# Designing an antibody against an ArsR family regulator

The target, an ArsR family transcriptional regulator from Desulfovibrionaceae (possibly a single domain of it): MSKHYPEEVTESLRLHVLRSLVEVGGTTNDSILLTRAHKYAFESFGRDRFRAELRWMERNGLIEFKQIEDSDCYRVELLDYGNDVCHGREMLDGVQNPMLRR

The starting antibody Fv: VH: QVQLQQSAAELARPGASVKMSCKASGYTFTDYDMHWIKQRPGQGLEWIGYIDPKFGFTEYNQKFRDKTTLTADKSSSTAYMQLSSLTSEDSAVYYCARNASSYRPFGYWGQGTLVTVSA VL: QAVVTQESALTTSPGETVTLTCRSSTGAIAPRDTVNWVQEKPDHLFTGLIGGRNKRLPGVPARFSGSLIGDKAALTITGAQTEDEAIYFCALRYDSVWVFGGGTKLTVL

Computed backbone of the complex, before any changes:
């Protein structure tokens, strides 16, 4: 059964992924990112939906998302633009604003 | 502190293969990517590809995909590049370079390995 | 494949501000593009300077800065010094592939 997530939840997930990448040093795999997302507040995101969000993030220049040879595991790498969006130096519709007003 | 020591110059015949090394010290080898760059005399730089030693992940410039093989040995903290089917166009200095971050790939450079291909 | 174009040579004097540019054959360089700058000094001494659009590597003097100017990426040296005489390469990322420019030889007289 397909799930429909509100835009705010999806935008928050994308920011969480960027923050996770910063915390782990810029590169990890999608299974680690999914585990971190589930522990934080995103238990409702299955692996296929989570990977769809990673592809969205790749298309928007935030990350690189590439399958590790001969595995069901993906390397995820934070890009410069993704680091800037994560820290509010750039803004992108579709990612939660990381900055507090004031 | 970060040090990349590359292997000695190679002299080879056309059609042969060479394998060069880049021994890393001063940091945790598996935490960083290793890039390889070619410089021909009097010419600029060409990016060959990189290896992520933690995952064994490689990415190649398509120009070099059939020419090069990148590997890494975690136990010796050493990255390797093998060049196959050598031609005179492969005569160059080859550098390894460690990233500073995923978007700063060319932070720290080895001293280069000269490869000379002659008939 | 994309071509990255740089000035072949520039001359400046100590204390002057000089700007080196880097242009992509595929179009304007935008904030989401990844740009790097590398310095080559005599005897093949390579040092990374700027990664991402504008982020200096550790130990790089503050006189080096990266920016976008019009359609190009730029490396600006504010208050050039004689030790800045070198060849400067930019590199652009296209679909996970890095392409270097031809390099700019900077002379500081």
């Amino acid at each position: 059964m397909s799930k429909h997530y509100p835009e705010e939840v999806t935008e928050s997930l994308r920011l969480h992924v960027l923050r996770s990448l910063v915390e782990v040093g810029g590169t990890t795999n999608d299974s680690i990112l999914l585990t971190r997302a589930h522990k934080y507040a995103f238990e409702s995101f299955g692996r296929d939906r989570f990977r769809a969000e990673l592809r969205w993030m790749e298309r928007n220049g935030l990350i690189e998302f590439k399958q590790i040879e001969d595995s069901d595991c993906y390397r995820v790498e934070l890009l410069d633009y993704g680091n800037d969006v994560c820290h509010g130096r750039e803004m992108l519709d579709g990612v939660q604003n990381p900055m507090l007003r004031r | 502190q970060v040090q990349l020591q590359q292997s000695a110059a190679e002299l080879a015949r056309p059609g042969a293969s060479v394998k060069m090394s880049c021994k890393a010290s001063g940091y945790t080898f598996t935490d960083y990517d290793m890039h390889w760059i070619k410089q021909r005399p009097g010419q600029g730089l060409e990016w060959i590809g990189y290896i992520d030693p933690k995952f064994g992940f490689t990415e190649y410039n398509q120009k070099f995909r059939d020419k090069t093989t990148l590997t890494a040995d975690k136990s010796s903290s050493t990255a390797y590049m093998q060049l196959s089917s050598l031609t005179s166009e492969d005569s160059a200095v080859y550098y390894c370079a460690r990233n500073a971050s995923s978007y700063r790939p060319f932070g720290y450079w080895g001293q280069g390995t000269l490869v000379t291909v002659s008939a | 494949q994309a071509v990255v174009t740089q000035e072949s040579a520039l001359t400046t004097s100590p204390g002057e501000t000089v700007t080196l540019t880097c242009r992509s054959s595929t179009g304007a360089i935008a904030p989401r593009d990844t740009v790097n700058w590398v310095q080559e000094k005599p005897d093949h001494l390579f040092t990374g300077l700027i990664g991402g659009r504008n982020k200096r590597l550790p130990g790089v003097p503050a006189r080096f800065s990266g920016s976008l100017i019009g359609d190009k990426a730029a490396l600006t040296i504010t208050g050039a010094q004689t030790e800045d005489e070198a060849i400067y390469f930019c590199a652009l990322r296209y679909d996970s592939v890095w392409v270097f420019g031809g390099g700019t030889k900077l002379t500081v007289l």

The site spans the target's strand residues Thr27 to Asn29, Glu64, Lys66, Arg75, Glu77 and Leu78, helical residues including Asp80, Tyr81, Asn83 and Asp84, and loop residues such as Ile68, Leu79 and Glu90. Antibody residues are marked heavy or light and numbered sequentially along each chain.

All structures and effects on binding are computed, and none has been tested experimentally. Each mutant is compared with the template, the best design so far.

## Target Arg75 and the Asp80 helix

What happens with heavy Asp33 to Tyr, Asp52 to Thr and Ser102 to Met? The mutant ranks far worse and cannot be placed reliably on the target. In the template, the aspartates form salt bridges with target Arg75, while Ser102 hydrogen-bonds to the backbone of target Leu78. Losing the negative charge around Arg75 may matter, as may the added bulk.

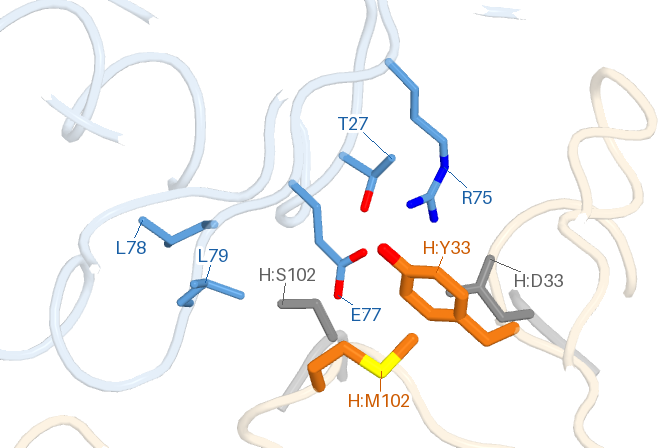
Heavy Asp33 to Tyr and Ser102 to Met, overlaid on the template's pose near target Arg75, Glu77 and Leu78, with old side chains gray, new ones orange and target residues blue. Dashes in these pictures mark polar contacts in a single prediction; the discussion ignores those that don't recur across predictions.

How do light Pro31 to Ile and Arg53 to Gly fare? They are expected to reduce affinity sharply, and the model finds no dependable pose. Pro31 in CDR-L1 rests against target Glu90, and Arg53 in CDR-L2 pairs with target Asp84 and Glu90. Glycine offers these acids no countercharge, though replacing proline could also reshape its loop.

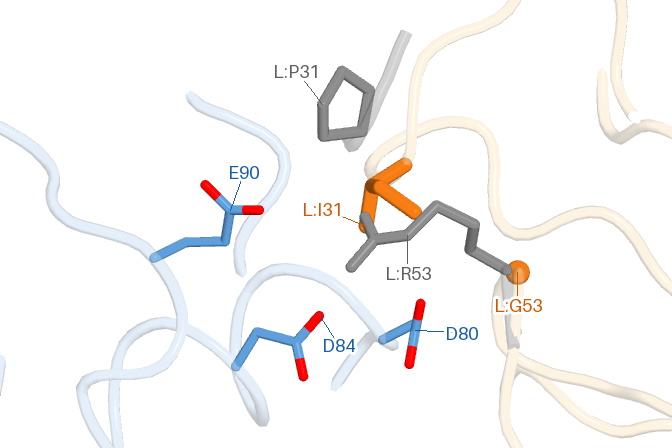
Light Arg53 to Gly and Pro31 to Ile, overlaid on the template's pose beside target Asp80, Asp84 and Glu90.

What of heavy Phe55 to Val and Phe57 to Tyr, with light Arg32 to Thr? Binding is predicted to diminish greatly, with no convincing pose. In CDR-H2, Phe55 covers target Thr28 and Ile68, and Phe57 lies against target Lys66 and Arg75. Light Arg32 touches target Tyr81. The shorter valine and threonine may leave gaps, but the cause is unresolved.

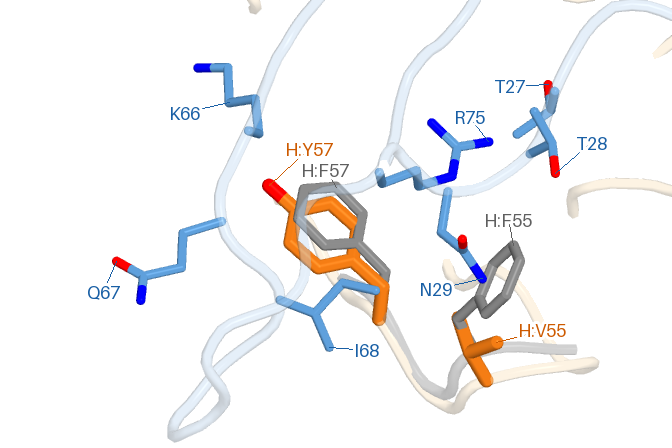
Heavy Phe57 to Tyr and Phe55 to Val, overlaid on the template's pose near target Thr28, Lys66, Ile68 and Arg75.

Suppose heavy Tyr103 to Trp is combined with light Arg32 to Gly and Arg93 to Tyr? This mutant ranks far worse, and its placement is uncertain. Tyr103 in CDR-H3 sits against target Asp80 and hydrogen-bonds to target Asn83, a fit that the larger tryptophan may not reproduce. The light mutations remove the side chain touching target Tyr81 and the charge paired with target Glu64.

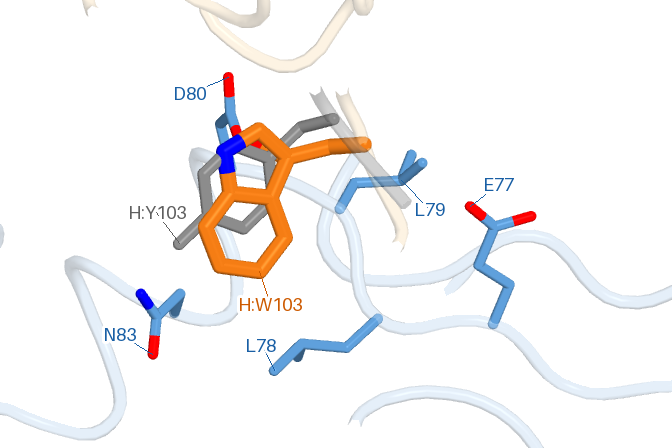
Heavy Tyr103 to Trp beside target Leu78, Leu79, Asp80 and Asn83.

## The CDR3 loops and their neighbours

What follows from heavy Ala100 to Asp and light Trp98 to His? The modelled interface improves, and this mutant becomes the template. Neither position makes steady contact with the target before or after, so the effect is probably indirect, through the shape of the CDR3 loops.

Heavy Arg104 gains a salt bridge with target Asp80, heavy Tyr103 reaches target Leu78, and light Arg93 meets target Leu79. Heavy Ser102 gives up its packing on target Glu77 and its backbone hydrogen bond to target Leu78. Neither mutation can be credited alone.

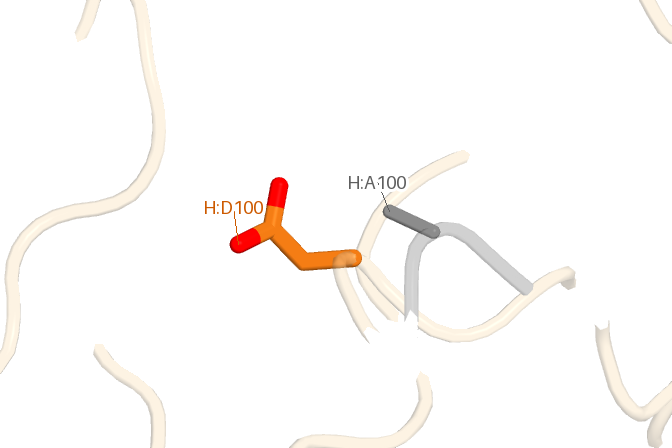
Heavy Ala100 to Asp, with no target residue near enough to be drawn.

What is the effect of heavy Asp33 to Glu, Tyr50 to Gln and Asp52 to Gln? The complex is predicted to be strongly destabilized. Glu33 loses the salt bridge to target Arg75 yet stays near the like-charged target Glu77. Gln50 only grazes Arg75, where tyrosine hydrogen-bonded to it and to target Glu64, and Gln52 loses its pairing with Arg75.

Heavy Glu59 now pairs with Arg75 and light Arg93 with Glu77, but heavy Arg104 lets go of target Asp80. The new pairings apparently cannot replace the old network.

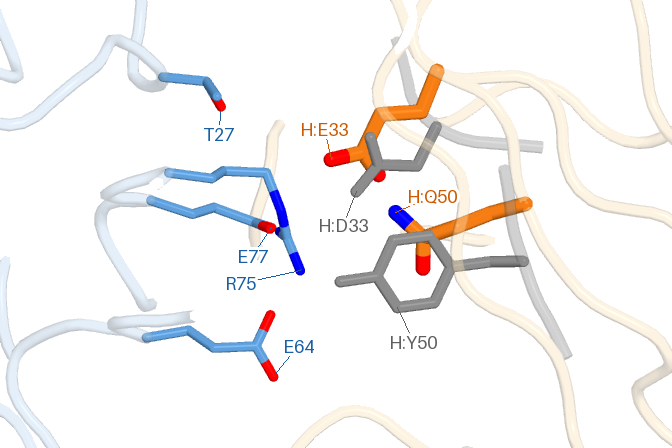
Heavy Asp33 to Glu and Tyr50 to Gln near target Glu64, Arg75 and Glu77.

How about light Arg93 to Tyr and Ser96 to Phe? A large reduction in affinity is expected, and no reliable pose emerges. These CDR-L3 residues engage target Glu64, arginine through a salt bridge and serine through a hydrogen bond. Uncharged aromatic rings probably suit that carboxylate poorly and may crowd it.

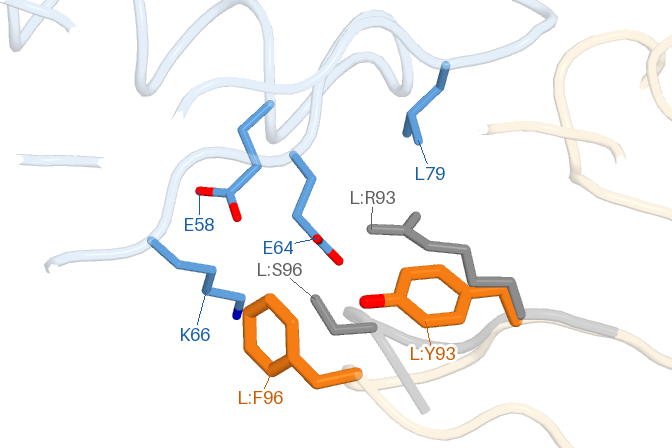
Light Ser96 to Phe and Arg93 to Tyr, overlaid on the template's pose near target Glu64, Lys66 and Leu79.

What do heavy Asp33 to Ser, light Asp33 to Asn and light Asp95 to Ser do together? They are predicted to boost binding, and all are carried into the new template. Heavy Asp33 paired with target Arg75 but lay near target Glu77. Light Asp95 likewise paired with target Lys66 but lay near target Glu58.

The serines give up attraction and repulsion alike, and light Ser96 loses its hydrogen bond to target Glu64. Light position 33 has no steady contact in either form. Shedding negative charge near an acidic surface plausibly outweighs the lost bonds, although no single mutation is isolated.

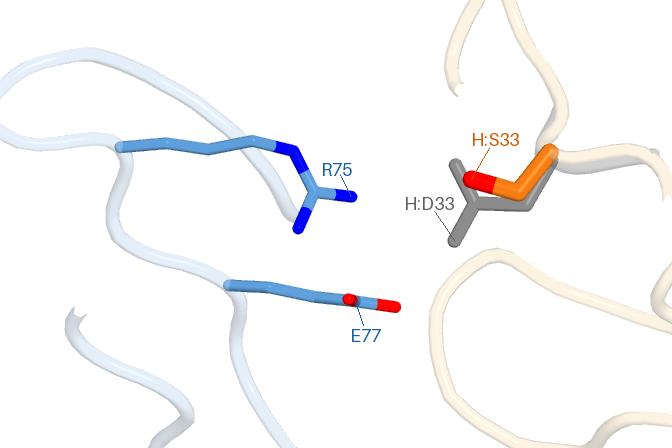
Heavy Asp33 to Ser beside target Arg75 and Glu77.

Where do heavy Tyr103 to Gly, light Asn33 to His and light His98 to Trp lead? The modelled interface deteriorates severely. Tyr103 nestles against target Leu78, Leu79, Asp80 and Asn83, whereas glycine merely brushes target Glu77. Losing the ring is the likeliest cause. The light positions stay out of steady contact, though restoring Trp98 could act indirectly.

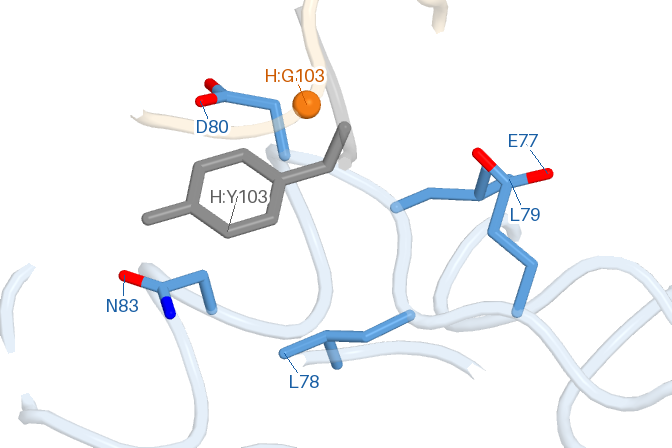
Heavy Tyr103 to Gly near target Leu78, Leu79, Asp80 and Asn83.

## The Gly25 loop and the acidic patch

What comes of heavy Ser102 to His with light Arg53 to Gly? The mutant ranks worse. Where serine only skimmed the surface, His102 lies against target Gly25 and Gly26 and hydrogen-bonds to the Gly25 backbone. Gly53, however, loses the salt bridges to target Asp84 and Glu90. The new contact seems insufficient to offset that loss.

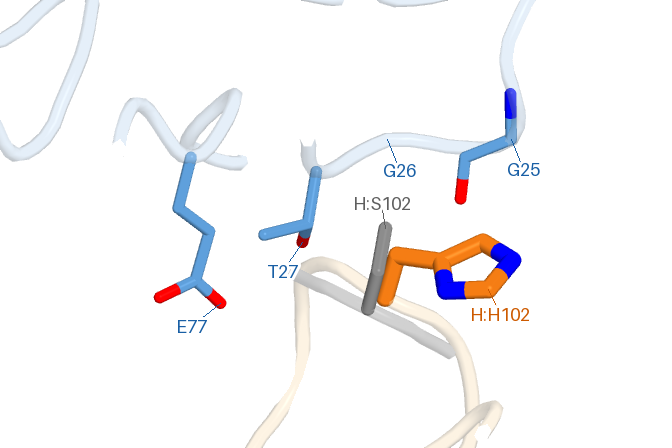
Heavy Ser102 to His beside target Gly25, Gly26, Thr27 and Glu77.

How does the antibody respond to light Arg32 to Ser and Lys55 to Asn? Affinity is expected to fall. Ser32 still touches target Tyr81. Asn55 trades lysine's salt bridges with target Asp80 and Asp84 for a hydrogen bond to Asp80, and light Arg53 also loses Asp84. A neutral amide is probably a weaker partner for these clustered acids.

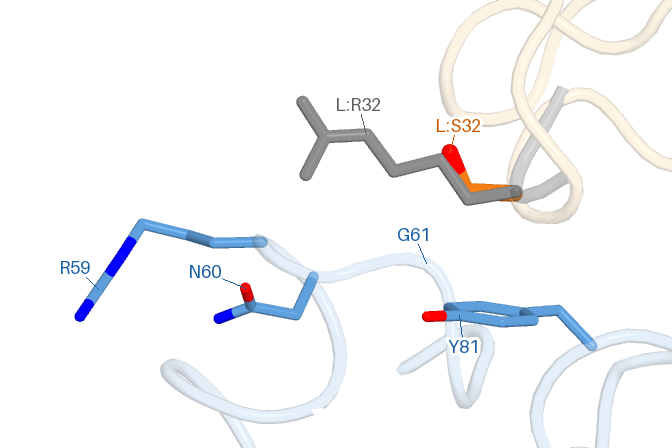
Light Arg32 to Ser near target Asn60, Gly61 and Tyr81.

What about heavy Phe55 to Gln and Asn99 to Arg, with light Pro31 to Ala? They are predicted to destabilize the complex greatly. Phe55 covers target Thr27, Thr28 and Arg75, while glutamine only grazes Arg75. Heavy position 99 remains marginal, and Ala31 keeps proline's contacts with target Tyr81 and Glu90.

Target Asp80 gains a hydrogen bond from light Thr34 but loses its salt bridges to heavy Arg104 and light Lys55. Both the missing ring and this disturbance may contribute.

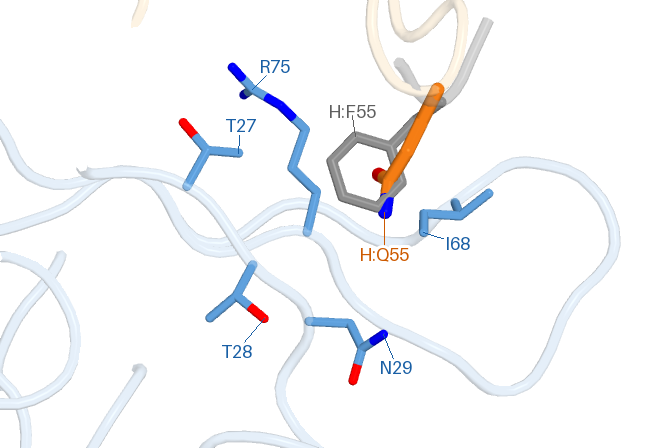
Heavy Phe55 to Gln near target Thr27, Thr28, Ile68 and Arg75.

What results from light Lys55 to Arg and Ser96 to Thr? Predicted binding diminishes sharply. Arg55 keeps the salt bridge to target Asp84 but leaves target Asp80 and presses against the like-charged target Arg89. Light Arg53 loses Asp84 too. Thr96 retains contact with target Glu64 and adds target Lys66. Position 55 therefore seems to depend on lysine's reach and shape as well as its charge.

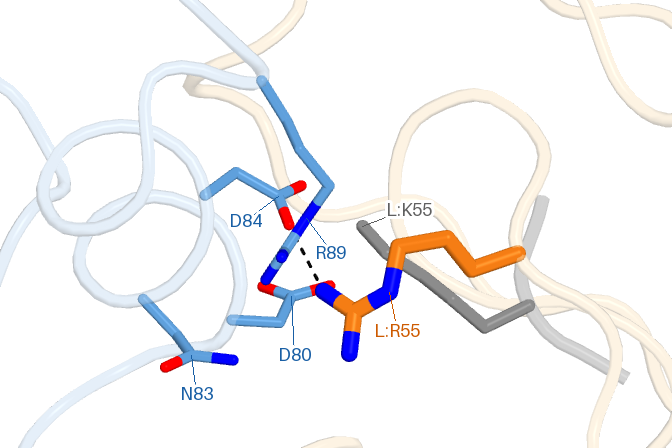
Light Lys55 to Arg among target Asp80, Asn83, Asp84 and Arg89.

## The strand face and target Leu79

How do heavy Tyr50 to Ser, Tyr103 to Val and Arg104 to Leu behave? The mutant ranks far worse, and its pose shifts. Ser50 no longer reaches target Glu64 or Arg75, Val103 retains only target Leu79, and Leu104 cannot pair with target Asp80. Heavy Asp52 also parts from Arg75, and heavy Phe57 from target Lys66. These long side chains probably help set the antibody's orientation.

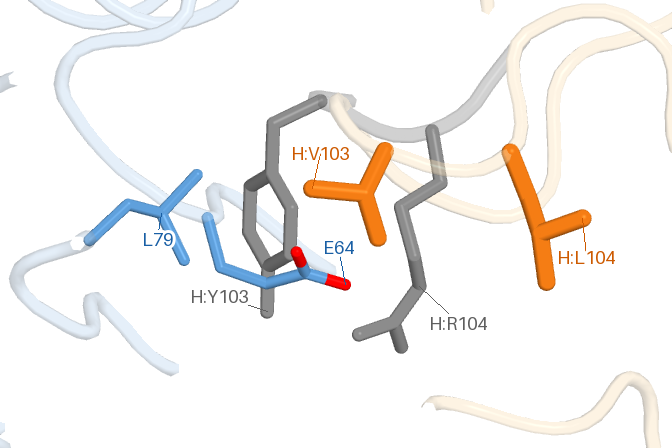
Heavy Tyr103 to Val and Arg104 to Leu near target Glu64 and Leu79, with the template overlaid on the new pose.

What happens with heavy Phe57 to Arg and light Arg53 to His? Affinity is expected to drop steeply, and the pose is undetermined. Phe57 lies against target Lys66, Ile68 and Arg75, where a positive charge would plausibly be repelled. Histidine is shorter than arginine and mostly neutral, so it is unlikely to span target Asp84 and Glu90.

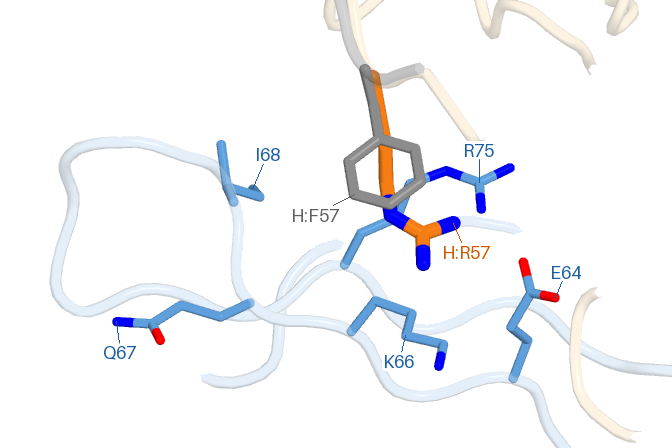
Heavy Phe57 to Arg, overlaid on the template's pose near target Lys66, Ile68 and Arg75.

What of heavy Tyr50 to Phe and Arg104 to Ser, with light Arg93 to Lys? The modelled interface deteriorates greatly. Phe50 still lies against target Arg75 but lacks the hydroxyl that bonded to it and to target Glu64. Ser104 loses target Asp80. Lys93 preserves the salt bridge to Glu64 but not the contact with target Leu79. Each mutation gives something up, so their shares cannot be separated.

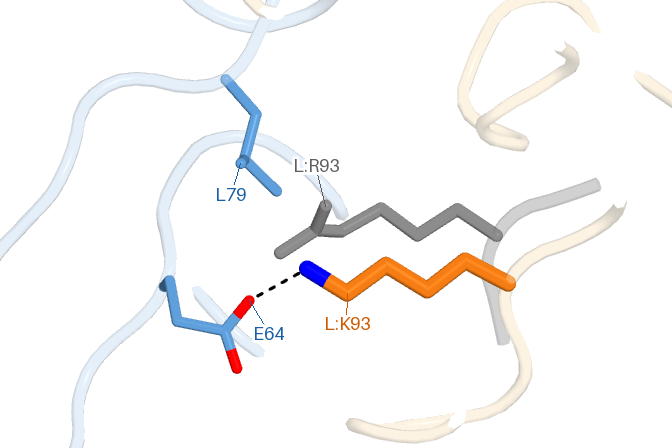
Light Arg93 to Lys beside target Glu64 and Leu79.

## What this target wants

The best design carries heavy Asp33 to Ser and Ala100 to Asp, with light Asp33 to Asn, Asp95 to Ser and Trp98 to His. It ranks far better than the start, and its interface is predicted with confidence.

Its sequence: VH: QVQLQQSAAELARPGASVKMSCKASGYTFTDYSMHWIKQRPGQGLEWIGYIDPKFGFTEYNQKFRDKTTLTADKSSSTAYMQLSSLTSEDSAVYYCARNDSSYRPFGYWGQGTLVTVSA VL: QAVVTQESALTTSPGETVTLTCRSSTGAIAPRNTVNWVQEKPDHLFTGLIGGRNKRLPGVPARFSGSLIGDKAALTITGAQTEDEAIYFCALRYSSVHVFGGGTKLTVL

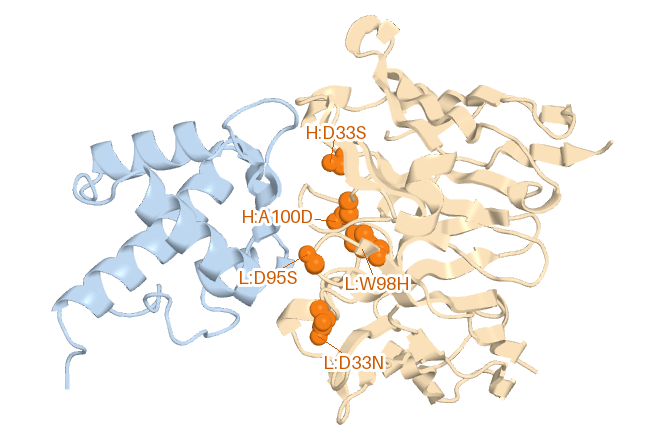
The final complex, with the target pale blue, the antibody pale orange and side chains that differ from the start as orange spheres.

Because every mutant combines mutations, preferences at single positions are inferences. On the target's strand face, the predictions favor heavy Asp52 paired with Arg75, heavy Glu59 with Lys66, and the heavy Tyr50 hydroxyl bonding to Glu64 and Arg75. Heavy Phe55 and Phe57 supply flat, nonpolar surfaces, and heavy Tyr103 fits against target Leu78 to Asn83.

The target's acids call for well-placed positive charges: heavy Arg104 for Asp80, light Lys55 for Asp80 and Asp84, light Arg53 for Asp84 and Glu90, and light Arg93 for Glu64. At heavy 33 and light 95, which face mixed charges, the predictions favor small neutral side chains. They also favor heavy Asp100 together with light His98, outside the contact surface.

They suggest avoiding smaller replacements for the aromatic contacts, neutral residues in place of those positive charges, a positive charge at heavy 57, and bulky rings beside target Glu64. Even exchanges of lysine and arginine deserve caution, since they keep the charge but alter the modelled contacts.